# Changing a minibinder against a DUF4219 domain-containing protein

The target is a DUF4219 domain-containing protein from Podarcis lilfordi.

Target sequence: MVDWVPEAEKALVFPQLTDENYSLWSFRVEALLTSREVWTYVTDDPPDPVTNAWSKGDAKARVIINLAVSDQQVVYIRNKKTAKEMWDSLAAMHVRKESASALTFFKQLYQTKLQPGGDLAAHLRRLEAIRGKLIRRDMEIPDIQYVFIILCSLNEDFDGIASQISAVPPAQLTV

Starting binder: SEEKAEEAFRRYNEAYNRYVETLKKPDSPEGIAERKRARREWNDALIDLLLAVLEFIKELRAQ

A model of the two together, with the target as the first chain:
């Protein structure tokens, strides 16, 4: 039984890391590591040679990160030797997954078409929901591009749409 | 303005269908003139639809 570890676990009041919450999770865990005065072990390279003081701080940071991840995420950190390596592995993996998710939503925007007889308002709400997912991932779509996506979702004639959008003053293309 | 966007979409579809029908007509002077008019009307309807859709989306985001 590791009694000193349960204090950190008892203080954890936010969800463990999953594939769906990296951005908020990383912000909160950084705050926790900062409050425990061990954030520097995540940001700074280890000394060469390592000191006992450094090893103790790094171990404390590693325990906090380990307890903050769900079981599914342990695979990304189990072979890492330092808090910095654990953090960087989680960051790299989740940045890659967020980029893949953004590409999926971007693809959805181009593939989502209003079906014959479909409800236009419901369709526009669907496109806005997909765009919202991209905005939450800091993937803003320029207004002219989004306008083009909307119009192409209603009509298959890309050349006609592109020509008409070119003729509209840019001030009128804001959403 | 949901109703405005739906009306503009209906008018756009009607203009598109009229344009498509002109493509089936022979290349007589009358057929060519009709096709040019229908293309212009379809293009104008597309712009009207664009503006109505943008206004509707602004309202969605304000909710």
């Amino acid at each position: 039984m590791v009694d000193w570890v349960p204090e950190a676990e008892k203080a954890l009041v936010f969800p463990q890391l999953t594939d769906e919450n990296y951005s908020l999770w990383s912000f909160r865990v950084e705050a926790l590591l900062t409050s425990r005065e061990v954030w520097t072990y995540v940001t700074d390279d280890p000394p060469d040679p390592v000191t006992n003081a450094w090893s103790k701080g790094d171990a404390k940071a590693r325990v906090i990160i380990n307890l903050a991840v769900s079981d599914q995420q342990v695979v990304y950190i189990r072979n890492k030797k330092t808090a910095k390596e654990m953090w960087d592995s989680l960051a790299a993996m989740h940045v890659r997954k967020e980029s893949a998710s953004a590409l999926t939503f971007f693809k959805q925007l181009y593939q989502t078409k209003l079906q014959p007889g479909g409800d236009l308002a419901a369709h526009l709400r669907r496109l806005e929901a997909i765009r919202g997912k991209l905005i939450r991932r800091d993937m803003e779509i320029p207004d002219i591009q989004y306008v083009f996506i909307i119009l192409c979702s209603l009509n298959e004639d890309f050349d006609g749409i592109a020509s008409q959008i070119s003729a509209v003053p840019p001030a009128q293309l804001t959403v | 303005s949901e109703e405005k966007a739906e009306e503009a979409f209906r008018r756009y579809n009607e203009a598109y269908n009229r344009y498509v029908e002109t493509l089936k007509k022979p290349d007589s002077p009358e057929g060519i003139a009709e096709r040019k008019r229908a293309r212009r009307e379809w293009n104008d309807a597309l712009i009207d639809l664009l503006l109505a859709v943008l206004e509707f989306i602004k309202e969605l985001r304000a909710q």

Every structure here is a computed model, and every binding outcome is a prediction drawn from such models, not a measurement.

## 1. Y12F+L54R

The starting binder is the first template. Its Y12, on helix 1, touches and hydrogen-bonds to target N155, while L54, on helix 2, lies against target V147, L173 and V175.

The pair is predicted to boost binding and becomes the template. F12 still touches N155 without the hydrogen bond, and R54 hydrogen-bonds to target T174 while resting against V175. Binder Y16 and W42 also gain contact with target D157 and G160, respectively. Arginine may suit this loop by combining a nonpolar stem with a polar tip, but neither change can be credited alone.

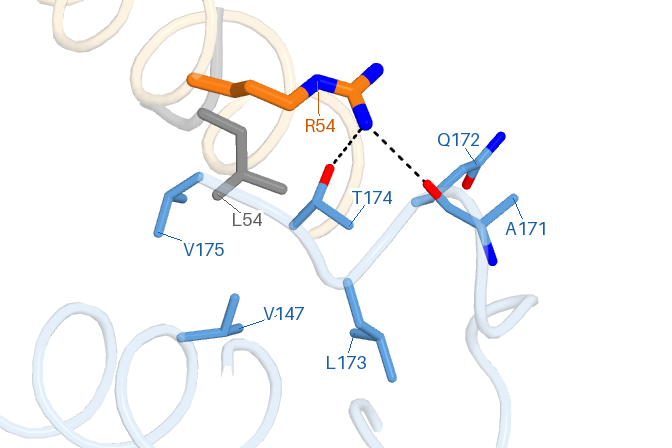
L54R near target V147, L173, T174 and V175, with the old side chain gray, the new one orange and target residues blue. In every panel, a dashed line is a polar contact in that particular model; the discussion ignores those that don't recur across predictions.

## 2. E6Y+N43T

On helix 1, E6 touches target L120 and sits near the similarly charged D119. On helix 2, N43 hydrogen-bonds to target Q164.

This variant scores far below the template and is dropped. The model cannot place it reliably, so contacts offer no explanation. Any relief of charge repulsion is apparently outweighed, perhaps by tyrosine's bulk or threonine's shorter reach.

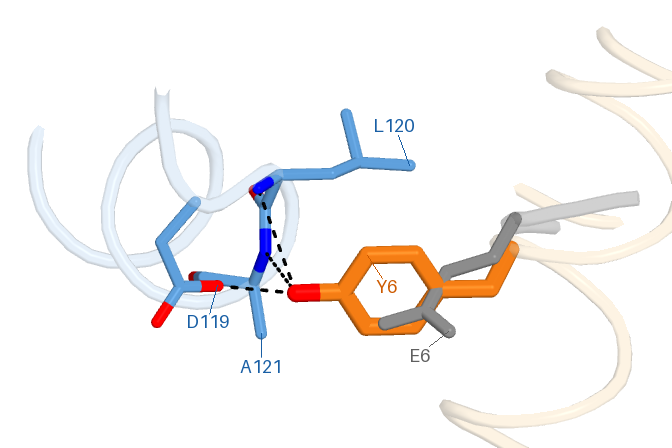
E6Y beside target D119, L120 and A121.

## 3. Y16H+F56L+R61I

Binder Y16, on helix 1, rests against target N155 and D157. On helix 2, F56 covers target A121 and L124, while R61 forms a salt bridge with target E128 and hydrogen-bonds to the V175 backbone, close to the positive R131.

Together these changes are expected to hurt greatly, and the template stays. No dependable bound arrangement emerges. Isoleucine cannot supply arginine's polar interactions, though losing either large ring could also matter.

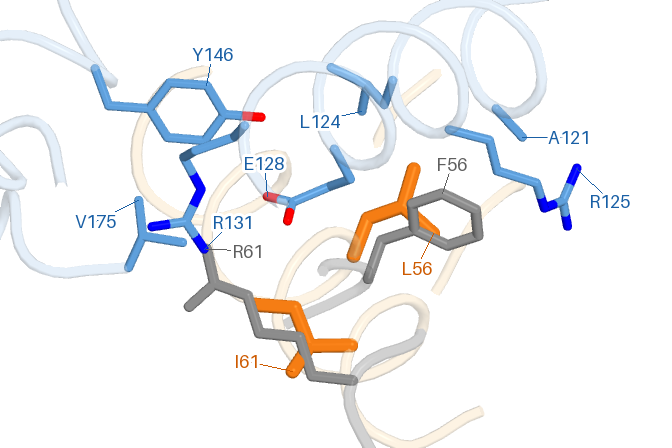
R61I and F56L with target A121, L124, E128, R131 and V175.

## 4. E2V+F56L+R61L

Near the start of helix 1, E2 touches target A121 and forms a salt bridge with R125, close to the negative D119. Binder F56 meets target A121 and L124, and R61 pairs with target E128.

The variant is predicted to bind much more weakly and is set aside. Its position on the target is uncertain. Removing the charged partners of R125 and E128 is a plausible cost, inseparable here from that of shrinking F56.

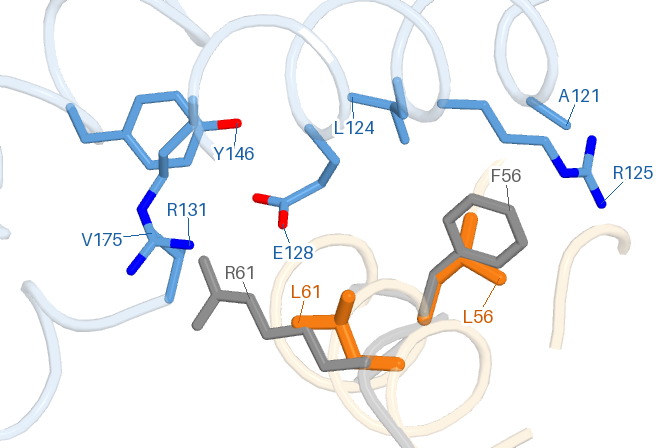
R61L and F56L, overlaid on the template's pose, near target A121, L124, R125 and E128.

## 5. F56W

Here binder F56 changes alone. Its ring lies against A121 and L124 on a target helix.

Tryptophan is predicted to diminish binding sharply, so phenylalanine remains. There is no trustworthy complex to inspect, but aromatic character is evidently insufficient. The larger double ring may not fit against this helix.

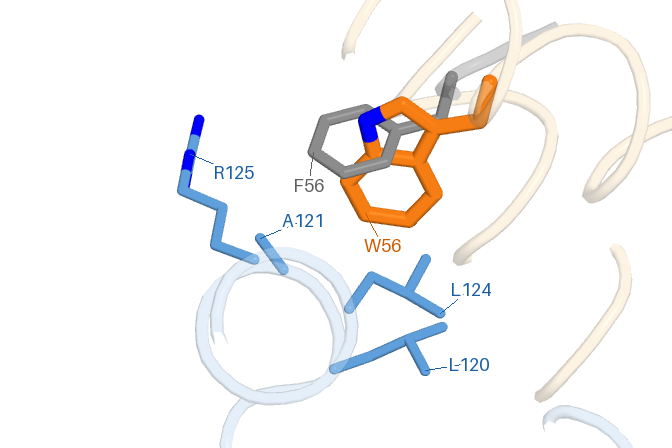
F56W next to target L120, A121, L124 and R125.

## 6. Y19F

Binder Y19, on helix 1, makes no consistent contact with the target. The change removes only its hydroxyl group.

The result scores far below the template and is discarded. The model finds no reliable placement, and the template's contacts do not explain the loss.

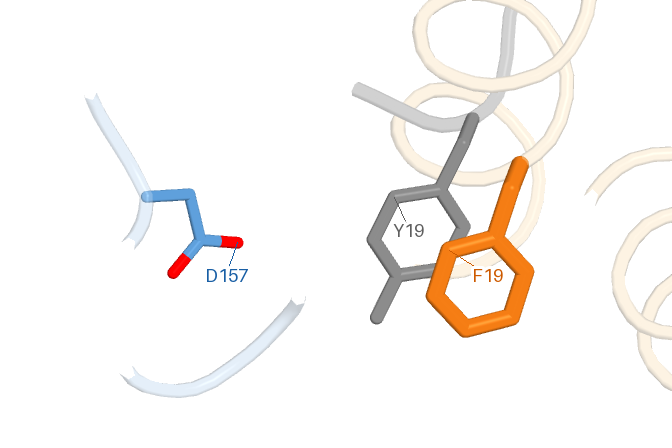
Y19F with target D157.

## 7. F56D

This change replaces the binder ring covering target A121 and L124 with a short, negative side chain.

Aspartate is expected to hurt severely and is not kept. The binding geometry is unresolved, but burying a charge against nonpolar residues is generally costly. Together with F56W, this suggests that the site selects for both size and hydrophobicity.

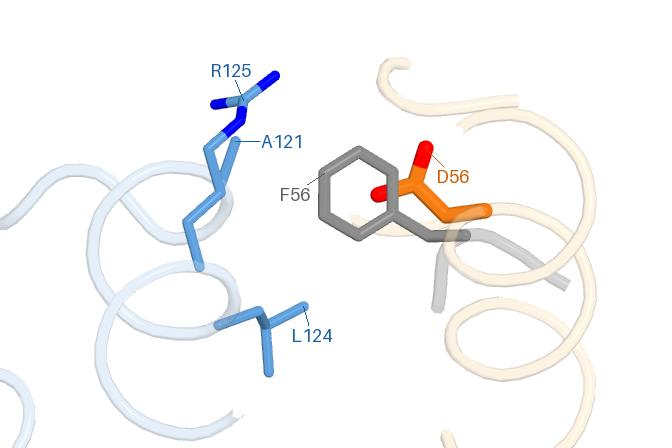
F56D, overlaid on the template's pose, beside target A121, L124 and R125.

## 8. I57L

On helix 2, I57 touches target E128 and V175. Leucine has the same size but branches farther from the backbone.

This variant is predicted to bind much more tightly and becomes the template. L57 touches E128, while binder L50, F56 and R61 gain packing against target L151, R125 and E128, respectively. Leucine's shape and greater preference for helices may let this whole stretch settle more closely.

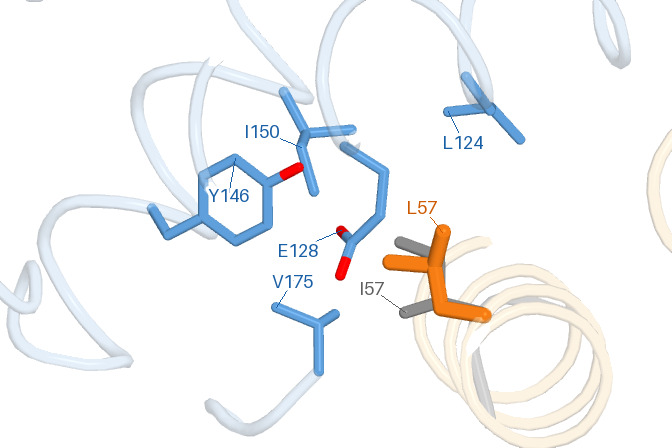
I57L among target L124, E128, Y146, I150 and V175.

## 9. L46F+I47V+L50E

These positions lie midway along helix 2. L46 contacts target L151 and Q164, I47 meets target V168 and Q172, and L50 sits against target V147 and L151.

The combination is predicted to diminish binding greatly, leaving the template unchanged. No convincing complex forms in the model. A glutamate facing nonpolar V147 and L151 is a likely liability, although the other changes may contribute.

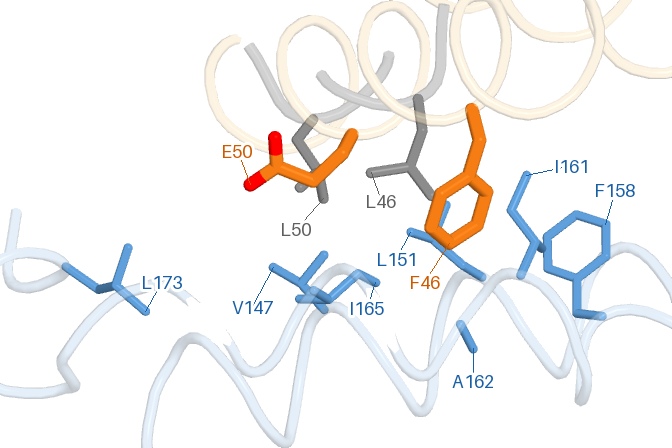
L46F and L50E near target V147, L151, I161 and L173.

## 10. L50A

Alanine trims binder L50, which reaches target V147 and L151, to a methyl group.

The variant scores far below the template and is rejected. It cannot be positioned with confidence. Since no charge is introduced, lost hydrophobic bulk alone seems enough to unsettle this interface.

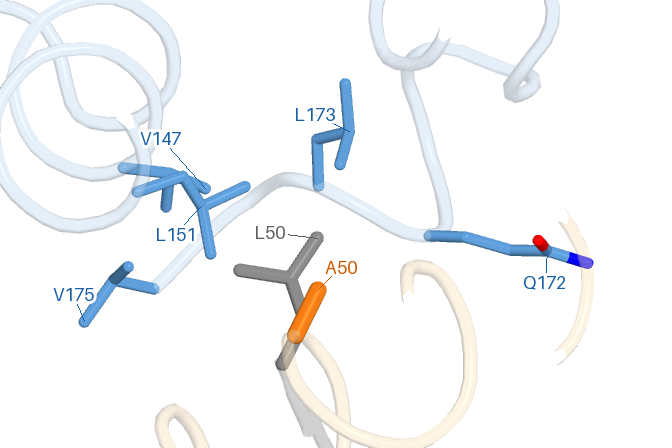
L50A facing target V147, L151 and L173.

## 11. A5T+F12R+N43D

On helix 1, A5 grazes target L120 and F12 rests against target N155. On helix 2, N43 touches target Q164.

These changes are expected to hurt and are not carried forward. T5 now presses against L120, and R12, D43 and the binder's W42 backbone hydrogen-bond to Q164. Binder R39 also bonds to the target S163 backbone. However, binder Y16 leaves target N155 and D157, and L50 trades target L151 for L173. The new hydrogen bonds may not repay the lost packing.

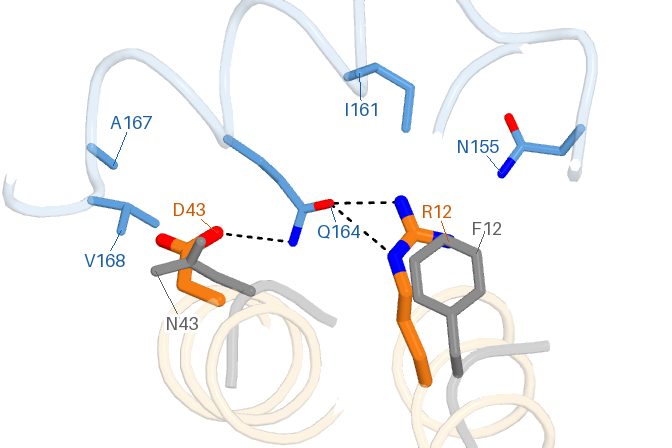
F12R and N43D with target N155, I161, Q164 and A167.

## 12. L46T+V53I+L60I

Along helix 2, L46 touches target L151 and Q164, V53 meets target L124, and L60 lies against target R125 and E128.

This variant scores above the template and replaces it. T46 hydrogen-bonds to Q164, I53 reaches target I150 as well as L124, and I60 retains R125. Binder R39 gains hydrogen bonds to target Q164 and the S163 backbone, and the binder's W42 backbone also bonds to Q164. Fuller nonpolar packing and a polar partner for Q164 could both help, though their shares are unknown.

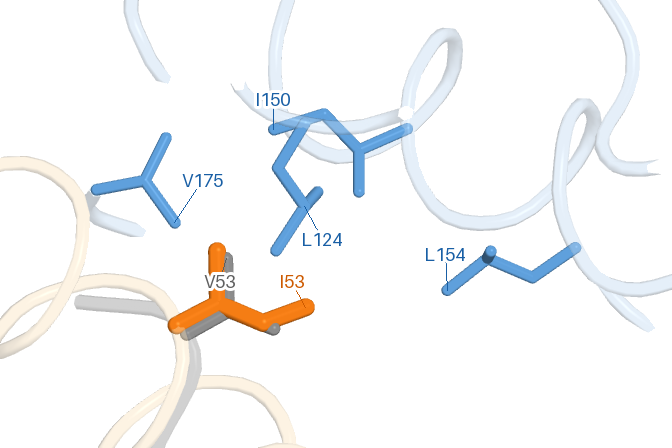
V53I beside target L124, I150 and L154.

## 13. N43D+L50A

In this template, binder N43 only brushes target Q164 and A167, while L50 still lies against target V147 and L151.

The pair is predicted to diminish binding, so the template holds. D43 has no lasting contact, and A50 scarcely reaches V147 and L151. Binder R39 loses its hydrogen bonds to target S163 and Q164, although W42, L49 and L57 pick up target D157, L151 and Y146, respectively. The loss fits a need for bulk at position 50, but N43D may share responsibility.

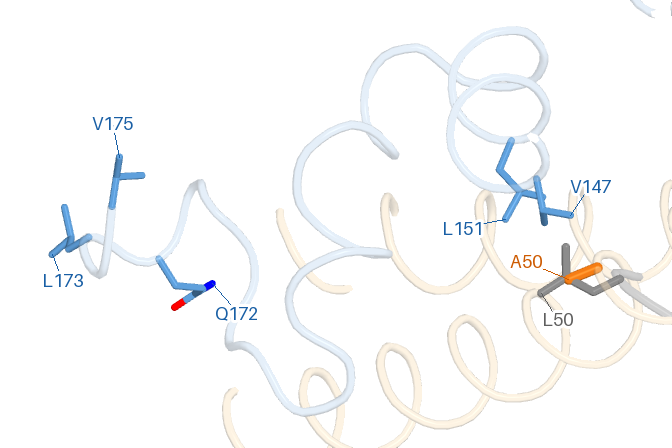
L50A near target V147, L151, Q172 and L173.

## 14. V20K

Binder V20, on helix 1, has no regular partner on the target. Lysine makes it longer and positively charged.

The change is expected to help and joins the template. K20 likewise makes no steady contact, so the interface does not explain the gain. Lysine may simply suit a helical surface better than valine.

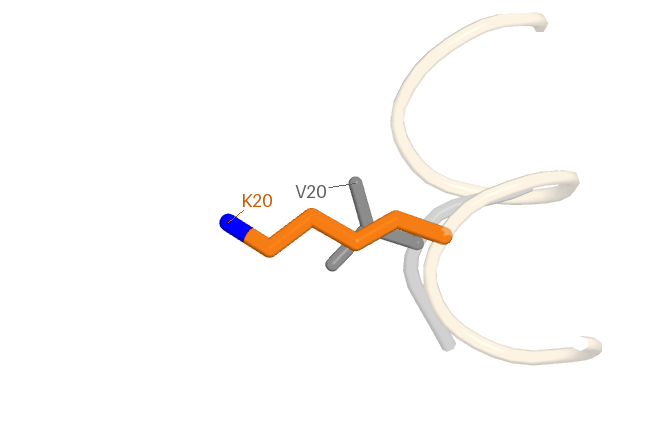
V20K, with no target residue close enough to be drawn.

## 15. L50H+L57H

Both leucines are on helix 2, where L50 contacts target V147 and L151, and L57 contacts target E128 and V175.

With histidines, the binder is predicted to bind far more weakly, and both leucines stay. The model settles on no clear arrangement. Flat, polar rings probably substitute poorly for leucine against these largely nonpolar partners, though neither change is tested alone.

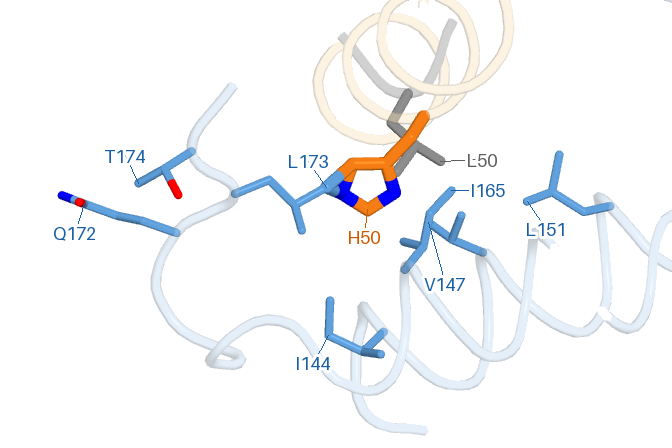
L50H among target V147, L151, I165 and L173.

## 16. F12S+I53V

On helix 1, F12 now only skims target N155 and I161. On helix 2, I53 spans target L124 and I150.

This variant scores far below the template and is not adopted. S12 makes no consistent contact, while V53 still reaches L124 and I150. Binder R39 loses hydrogen bonds to target Q164 and the S163 backbone, and T46 shifts from target V168 toward L151 and Q164. The smaller side chains may alter how the helices sit, but either change could be responsible.

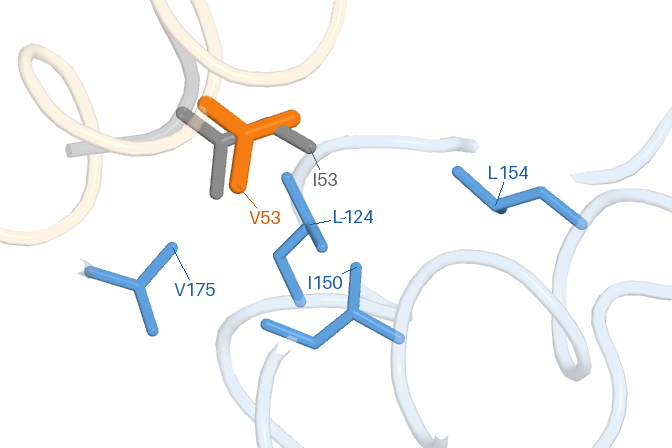
I53V next to target L124, I150 and L154.

## The resulting binder and what the target favors

The best design is variant 14, carrying Y12F+V20K+L46T+V53I+L54R+I57L+L60I. It is predicted to bind much more tightly than the starting binder, with a confidently modeled interface.

Final sequence: SEEKAEEAFRRFNEAYNRYKETLKKPDSPEGIAERKRARREWNDATIDLLLAIREFLKEIRAQ

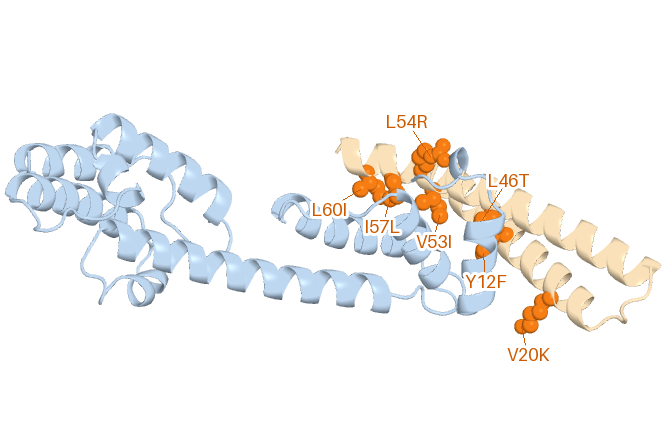
The final complex, with the target pale blue, the binder pale orange and side chains that differ from the start as orange spheres.

The predictions favor a closely fitted nonpolar face on binder helix 2: L50 against target V147 and L151, I53 against L124 and I150, F56 against A121, L124 and R125, and L57 against E128 and V175. Single changes give the clearest support to leucine at 50 and 57 and phenylalanine at 56. On helix 1, the untested F9 covers target L114, L120 and L154.

Around this core, the models favor polar partners: binder R39, N43 and T46 for target Q164, Y16 for target D157, R54 for target T174, and R61 for target E128. That evidence comes from contacts and combined changes, as does the case for F12. Binder Y19 and K20 are also preferred, despite lacking steady contacts.

The predictions argue against shrinking L50, enlarging F56, putting charged or polar groups in the core, or giving up packing merely to add hydrogen bonds.